Interviewer: The target is a DUF1652 domain-containing protein from Pseudomonas: MFLSALELRNIIESSFLPRRCQCTLSPDMSMTVKVYADGETDQLDLVKTGIDAHQLNGCREINELIAVLRTDLQKHYTEPGHNQGLRKAF

The starting binder is a nanobody, numbered sequentially along its chain: QVQLVESGGGLVQPGGSLRLSCAASGFTFSDHDMSWVRQAPGEGFEWVSSIFTNGMKLDGDSAKGRFTTSRDDAKNTLYLQMSNLQPEDTGVYYCATIQRLGDDRRKISWGQGTQVTVSS

Modelled complex:
Amino acid sequence: MFLSALELRNIIESSFLPRRCQCTLSPDMSMTVKVYADGETDQLDLVKTGIDAHQLNGCREINELIAVLRTDLQKHYTEPGHNQGLRKAF
Amino acid sequence: QVQLVESGGGLVQPGGSLRLSCAASGFTFSDHDMSWVRQAPGEGFEWVSSIFTNGMKLDGDSAKGRFTTSRDDAKNTLYLQMSNLQPEDTGVYYCATIQRLGDDRRKISWGQGTQVTVSS
């Protein structure tokens, strides 16, 4: 299955719902994922750059990436100063 | 205006099944990716699954092998068939869609949710 850059970006962004997520993909297939904090703020809870997107062409590979990103996001919440649970986005 | 209305929740015993529905209006349903998200009592939100306009489906860890997401574009309806439900599946289930309002702007539209309770 071949995915367009737009399709891949949409898939990644949807997997972080309800959090606002911005995924960008450069011409060299380097991907950046930004996951924002809850609420009406531009605070970022995760910024992951330099993701190699060459092999992100199927559900397995995409799910593996999502799992890594979610682990990184969870570490952000469990570090000192982040003892509050997630809030519902609106 | 975008409206999403979830239904089909209820009380089931562990191992049971439920089928959730999400009726959509106020946008061209067939042009939008659709997602299920849930929130357990006292917990944060968890992405459950998405179904994309290109026919692809992506399931989160909690849904793999037990939940099937589908859509009927003629009826503007999103479905979640849940099987082998466990107490940890208890929560409010929401359908959601992202409206992309330019290169950097995203608006997430939600329904009110439907309660699923799995209790022995």

Where do they meet?

Designer: On a largely helical surface. The binder's Phe52, Met56 and Leu58 in CDR2 cover the target's Ile11, Ser14 and Cys59. Framework residues pack against the target's Ser15, Leu17 and Pro18, while CDR3 reaches its Arg9, Asn10 and Glu13. All structures and binding changes here are computed, not measured.

Interviewer: The binder's Asn54 hydrogen-bonds to the target's Glu7, and Ile98 packs against its Glu13 and Leu17. Do Asn54 to Leu and Ile98 to Arg improve binding?

Designer: No, a predicted regression, with no reliable pose. Losing a hydrogen bond or putting charge beside a leucine could each be responsible.

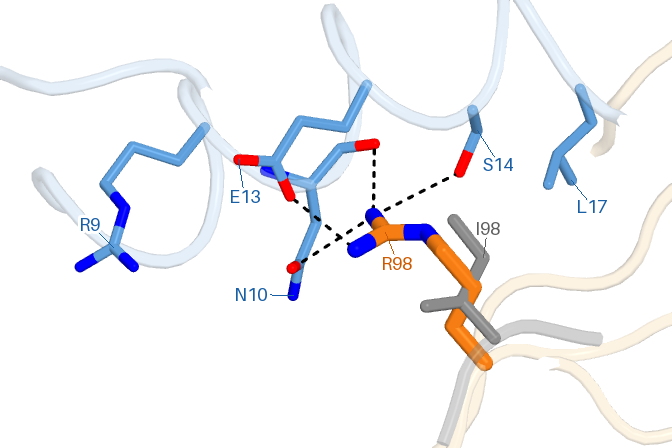
Ile98 to Arg near the target's Glu13 and Leu17, with the old side chain gray, the new one orange and target residues blue. In every panel, a dashed line is a polar contact in that particular model; some don't hold up in repeat predictions, and the text doesn't count them.

Interviewer: Ser35 in CDR1 grazes the target's Ser14 and Leu17, and Asp59 in CDR2 its Asn63. With Ser35 to Thr and Asp59 to Lys, does binding go down?

Designer: No, it holds about steady in the prediction. Thr35 packs against Leu17, but Met56 loses the target's Ile11, perhaps an even trade. Neither substitution is kept.

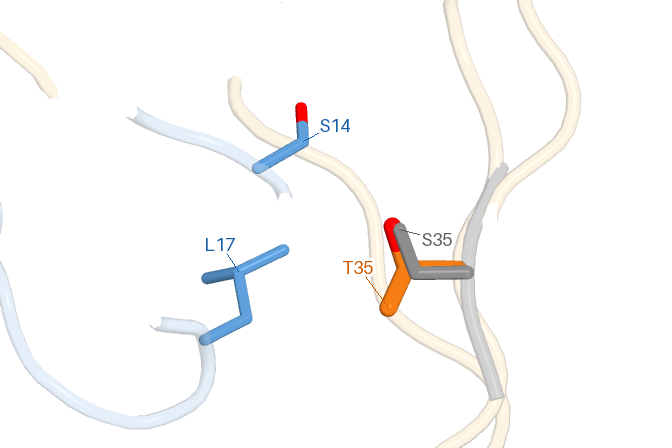
Ser35 to Thr beside the target's Ser14 and Leu17.

Interviewer: In CDR3, Arg106 forms a salt bridge with the target's Glu13 but sits near its Arg9, and Ile108 contacts its Leu17. Which way does binding move with Arg106 to Leu and Ile108 to Thr?

Designer: Upward, as modelled, making this the best design so far. Leu106 packs against Glu13 and Thr108 keeps Leu17, though Met56 loses the target's Met1. Relieving repulsion from Arg9 may outweigh the lost salt bridge, but the substitutions share the credit.

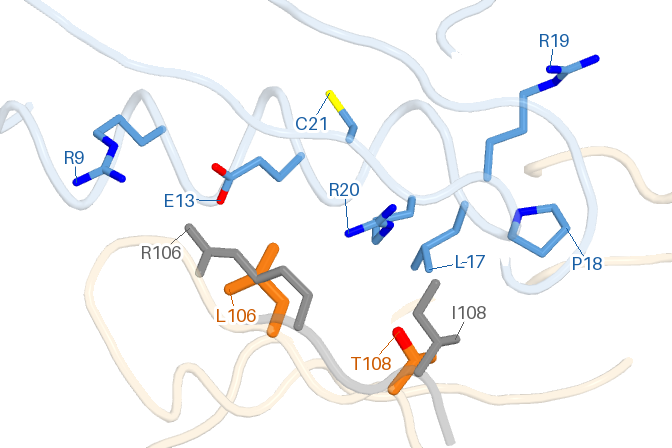
Arg106 to Leu and Ile108 to Thr near the target's Arg9, Glu13 and Leu17.

Interviewer: Asn54 now only brushes the target's Leu3 and Glu7. True or false: Asn54 to Tyr strengthens binding.

Designer: False; predicted binding gets much weaker. Tyrosine packs against Leu3, Glu7 and Ile11, so added contact is no guarantee. The ring may be too bulky here.

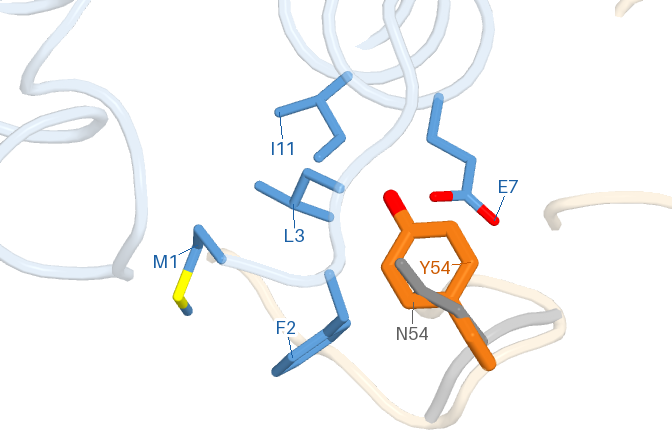
Asn54 to Tyr near the target's Leu3, Glu7 and Ile11.

Interviewer: Gly102 in CDR3 has no stable target contact. Gain, loss or no change from Gly102 to Ser?

Designer: A predicted gain, and it is carried forward. Serine makes no lasting contact either, and the binder's Asp104 loses its salt bridge to the target's Arg9, so contacts don't explain it. Replacing glycine might stiffen the loop.

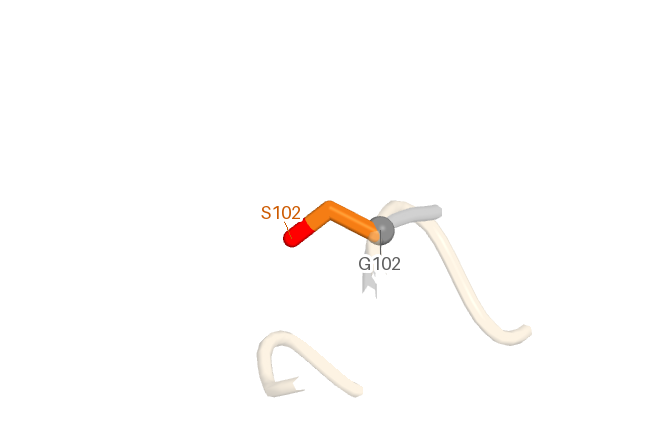
Gly102 to Ser, with no target residue close enough to draw.

Interviewer: Asp33 in CDR1 skims the target's Asn10, and Ser35 its Ser14 and Leu17. After Asp33 to Ser and Ser35 to Lys, does binding fall?

Designer: Yes, sharply in the prediction, which finds no dependable pose. A long, charged lysine may not fit where threonine seemed tolerated, though Ser33 could contribute.

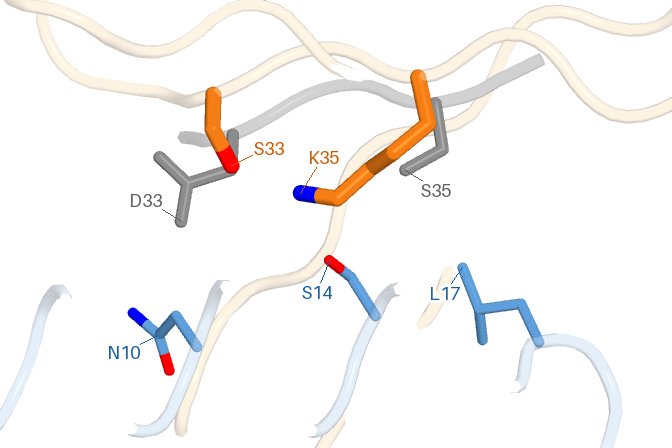
Asp33 to Ser and Ser35 to Lys near the target's Asn10, Ser14 and Leu17.

Interviewer: In CDR3, Ala96 just reaches the target's Leu17, and Ile98 rests on its Ser14 and Leu17. Are Ala96 to Lys and Ile98 to Val an improvement?

Designer: No, a large predicted regression, with the binder's placement uncertain. Adding charge while trimming a hydrophobic side chain probably suits Leu17 poorly.

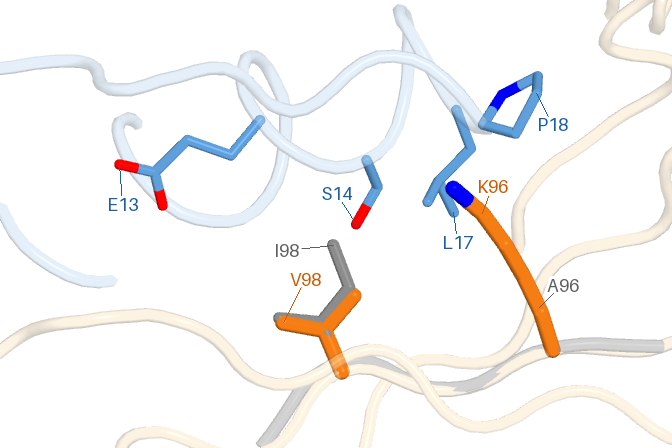
Ala96 to Lys and Ile98 to Val, laid onto the earlier pose near the target's Leu17.

Interviewer: Arg100 in CDR3 lies near the target's Arg9, packs against its Leu6, hydrogen-bonds to Asn10 and pairs with Glu13, which Leu106 also touches. If I introduce Arg100 to Ser and Leu106 to Arg, does binding go down?

Designer: Yes, predicted binding drops steeply. Ser100 holds no steady contact, and the binder's Asp103 loses a salt bridge to Arg9. Arg106 pairs with Glu13 but sits near Arg9 again, and apparently cannot replace Arg100.

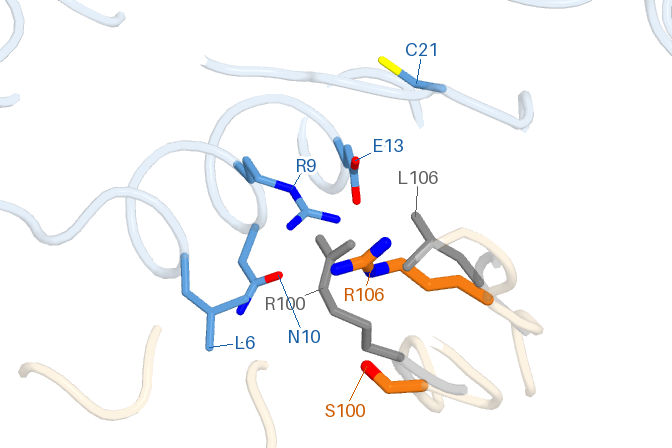
Arg100 to Ser and Leu106 to Arg near the target's Arg9, Asn10 and Glu13.

Interviewer: Leu101 in CDR3 makes no consistent target contact. What direction for Leu101 to Phe?

Designer: Downward, in the prediction. Phenylalanine makes none either, so the contacts offer no explanation.

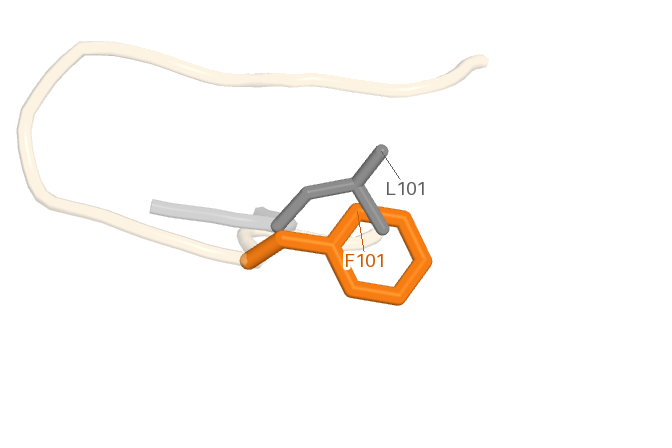
Leu101 to Phe, with no target residue near enough to show.

Interviewer: Phe52 lies against the target's Ile11 and Ser14, and Arg100 holds its Asn10 and Glu13. True or false: Phe52 to Tyr with Arg100 to Tyr strengthens binding.

Designer: False; it is predicted to weaken greatly, and no trustworthy pose emerges. Tyr100 cannot form the salt bridge, and Tyr52's hydroxyl may crowd the interface.

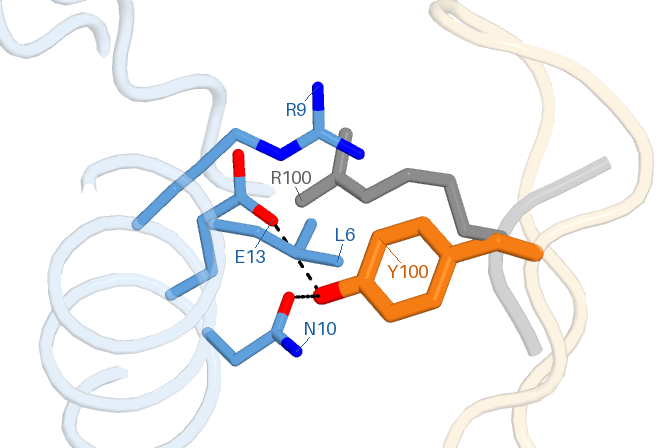
Arg100 to Tyr near the target's Leu6, Arg9, Asn10 and Glu13.

Interviewer: Asp59 lightly touches the target's Asn63, and Ala96 its Leu17. Gain, loss or no change from Asp59 to Tyr and Ala96 to Trp?

Designer: A large predicted loss, without a settled pose. Tryptophan may overfill alanine's space, though Tyr59 cannot be ruled out.

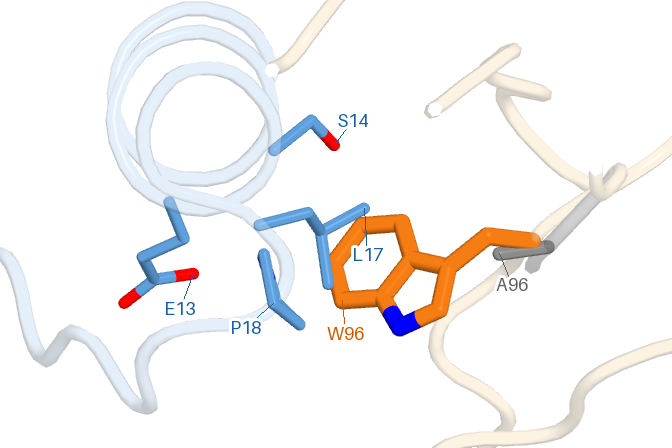
Ala96 to Trp, laid onto the earlier pose near the target's Leu17 and Pro18.

Interviewer: Ser50 in CDR2 grazes the target's Ser14, while Arg100 bonds to its Asn10 and Glu13. Does binding decline after Ser50 to Ile and Arg100 to Ser?

Designer: Yes, modelled binding falls a long way. The pose changes, and neither new residue keeps a stable contact. That again suggests Arg100 is an anchor, although it never changes alone.

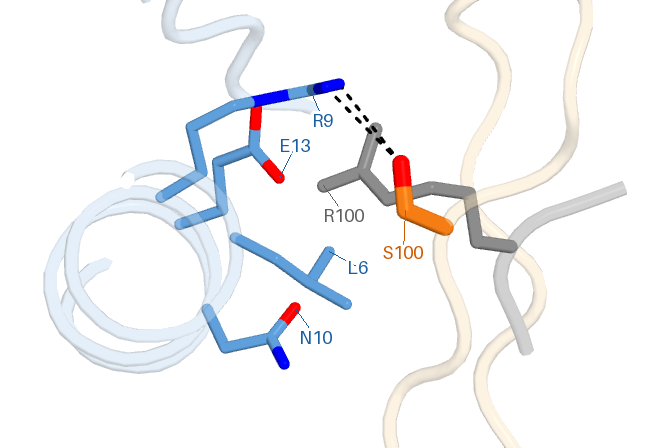
Arg100 to Ser near the target's Leu6, Arg9, Asn10 and Glu13.

Interviewer: With Ser50 just reaching the target's Ser14 and Leu106 against its Glu13, do Ser50 to Asp and Leu106 to Met improve binding?

Designer: No, a large predicted regression. Asp50 packs against Ser14 and hydrogen-bonds to Ser15, but Met106 only brushes Asn10 and Glu13. Burying a charge and loosening that packing may cost more than the bond returns.

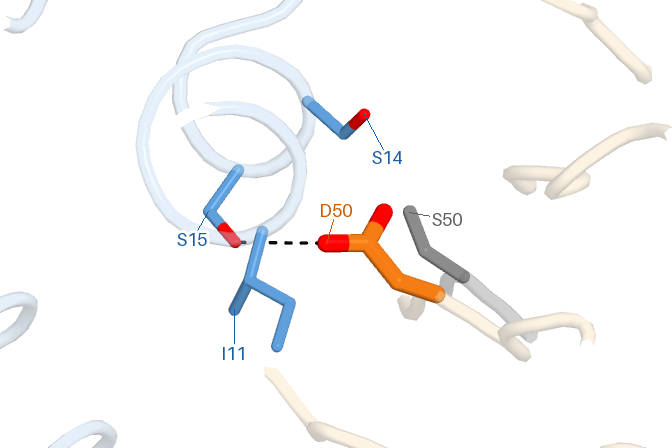
Ser50 to Asp near the target's Ile11, Ser14 and Ser15.

Interviewer: Lys107 in CDR3 has no lasting target contact. Does Lys107 to Glu lower binding?

Designer: No, predicted binding stays about level, and it is not kept. Met56 regains the target's Met1, but Glu107 remains out of steady contact, probably why reversing the charge matters little.

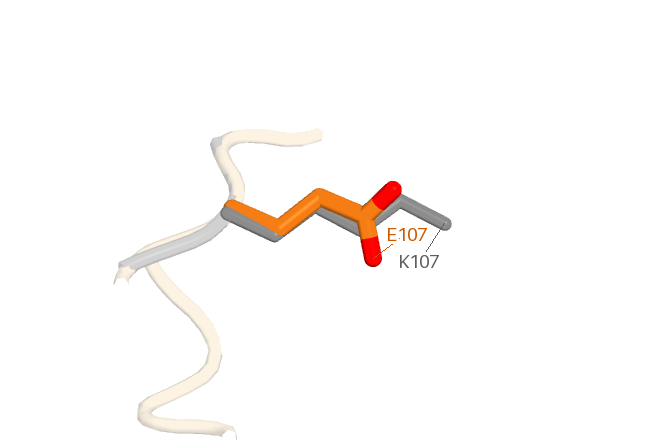
Lys107 to Glu, with no target residue within drawing range.

Interviewer: Neither His32 in CDR1 nor Arg105 in CDR3 steadily touches the target. Which direction for His32 to Asn with Arg105 to Ser?

Designer: Upward in the prediction, giving a new best design so far. Asn32 stays out of contact, Ser105 grazes the target's Gln22, and Asp104 takes over the salt bridge to its Arg9 from Asp103. The loop may settle better with less positive charge, but neither substitution is isolated.

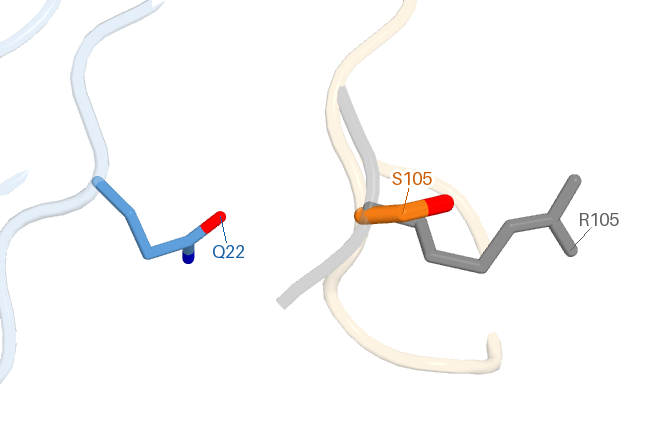
Arg105 to Ser beside the target's Gln22.

Interviewer: Asp104 pairs with the target's Arg9 and makes a backbone hydrogen bond with its Gln22, while Leu106 packs against Glu13. True or false: Asp104 to Ser with Leu106 to Ile strengthens binding.

Designer: False; predicted binding is far weaker. Ser104 merely brushes Gln22, and Ile106 skims Glu13 and Cys21. Asp103 recovers Arg9, apparently too little to offset those losses.

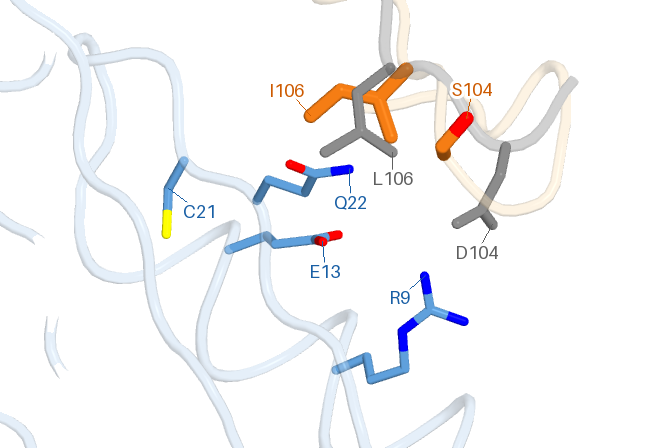
Asp104 to Ser and Leu106 to Ile near the target's Arg9, Glu13, Cys21 and Gln22.

Interviewer: Phe52 spans the target's Ile11 and Ser14. Gain, loss or no change from Phe52 to Val?

Designer: A predicted loss. Valine keeps Ile11 but not Ser14, and nearby the binder's Asn54 and Leu58 lose the target's Glu7 and Cys59. The ring probably fills space that valine cannot.

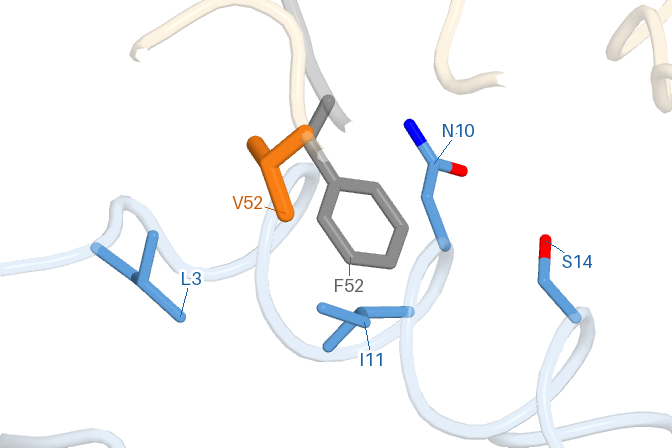
Phe52 to Val near the target's Ile11 and Ser14.

Interviewer: Asp33 sits at the edge of the target's Asn10, and Ala96 of its Leu17. After Asp33 to Thr and Ala96 to Met, does binding drop?

Designer: Yes, heavily, as computed. Thr33 grazes Asn10 and Ser14, and Met96 packs against Leu17 and Pro18, but the binder's Trp110 loses Leu17 and Phe52 loses Ser14. Extra bulk at 96 may displace its neighbours.

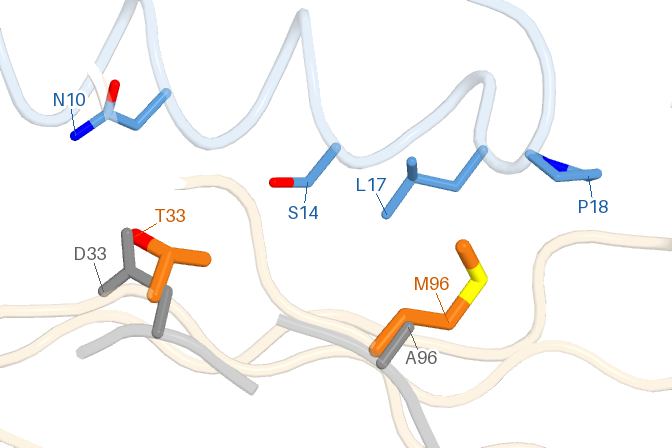
Asp33 to Thr and Ala96 to Met near the target's Asn10, Ser14, Leu17 and Pro18.

Interviewer: Which design is best overall?

Designer: The one carrying His32 to Asn, Gly102 to Ser, Arg105 to Ser, Arg106 to Leu and Ile108 to Thr. It is predicted to bind far better than the start, with a confidently modelled interface: QVQLVESGGGLVQPGGSLRLSCAASGFTFSDNDMSWVRQAPGEGFEWVSSIFTNGMKLDGDSAKGRFTTSRDDAKNTLYLQMSNLQPEDTGVYYCATIQRLSDDSLKTSWGQGTQVTVSS

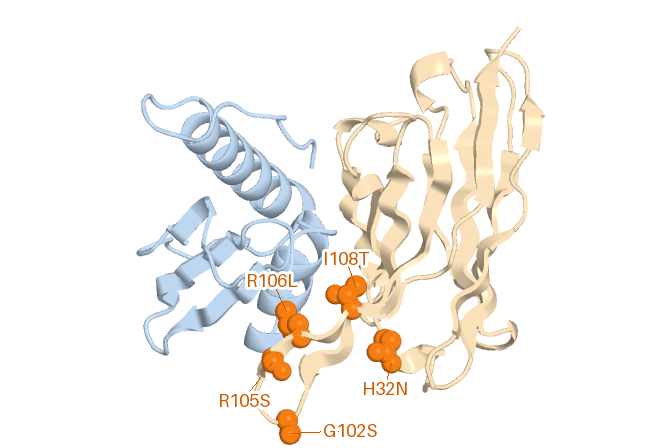
The final complex, target pale blue and binder pale orange, with side chains that differ from the start as orange spheres.

Interviewer: What does this target want from a binder?

Designer: The predictions favor arginine at binder position 100 for the target's Asn10 and Glu13, aspartate at 104 for its Arg9, and leucine at 106 against its Glu13. They also favor hydrophobic cover: Phe52 over the target's Ile11 and Ser14, Met56 and Leu58 around its Cys59, and Phe45, Trp47, Ile98 and Trp110 around its Leu17 and Pro18.

They lean against bulky residues at binder positions 54 and 96, charges at 35, 50 and 98, and extra arginines at 105 and 106, though most of that evidence comes from paired substitutions. CDR3 positions without steady contacts deserve care too, since serine at 102 helps predicted binding and phenylalanine at 101 hurts it.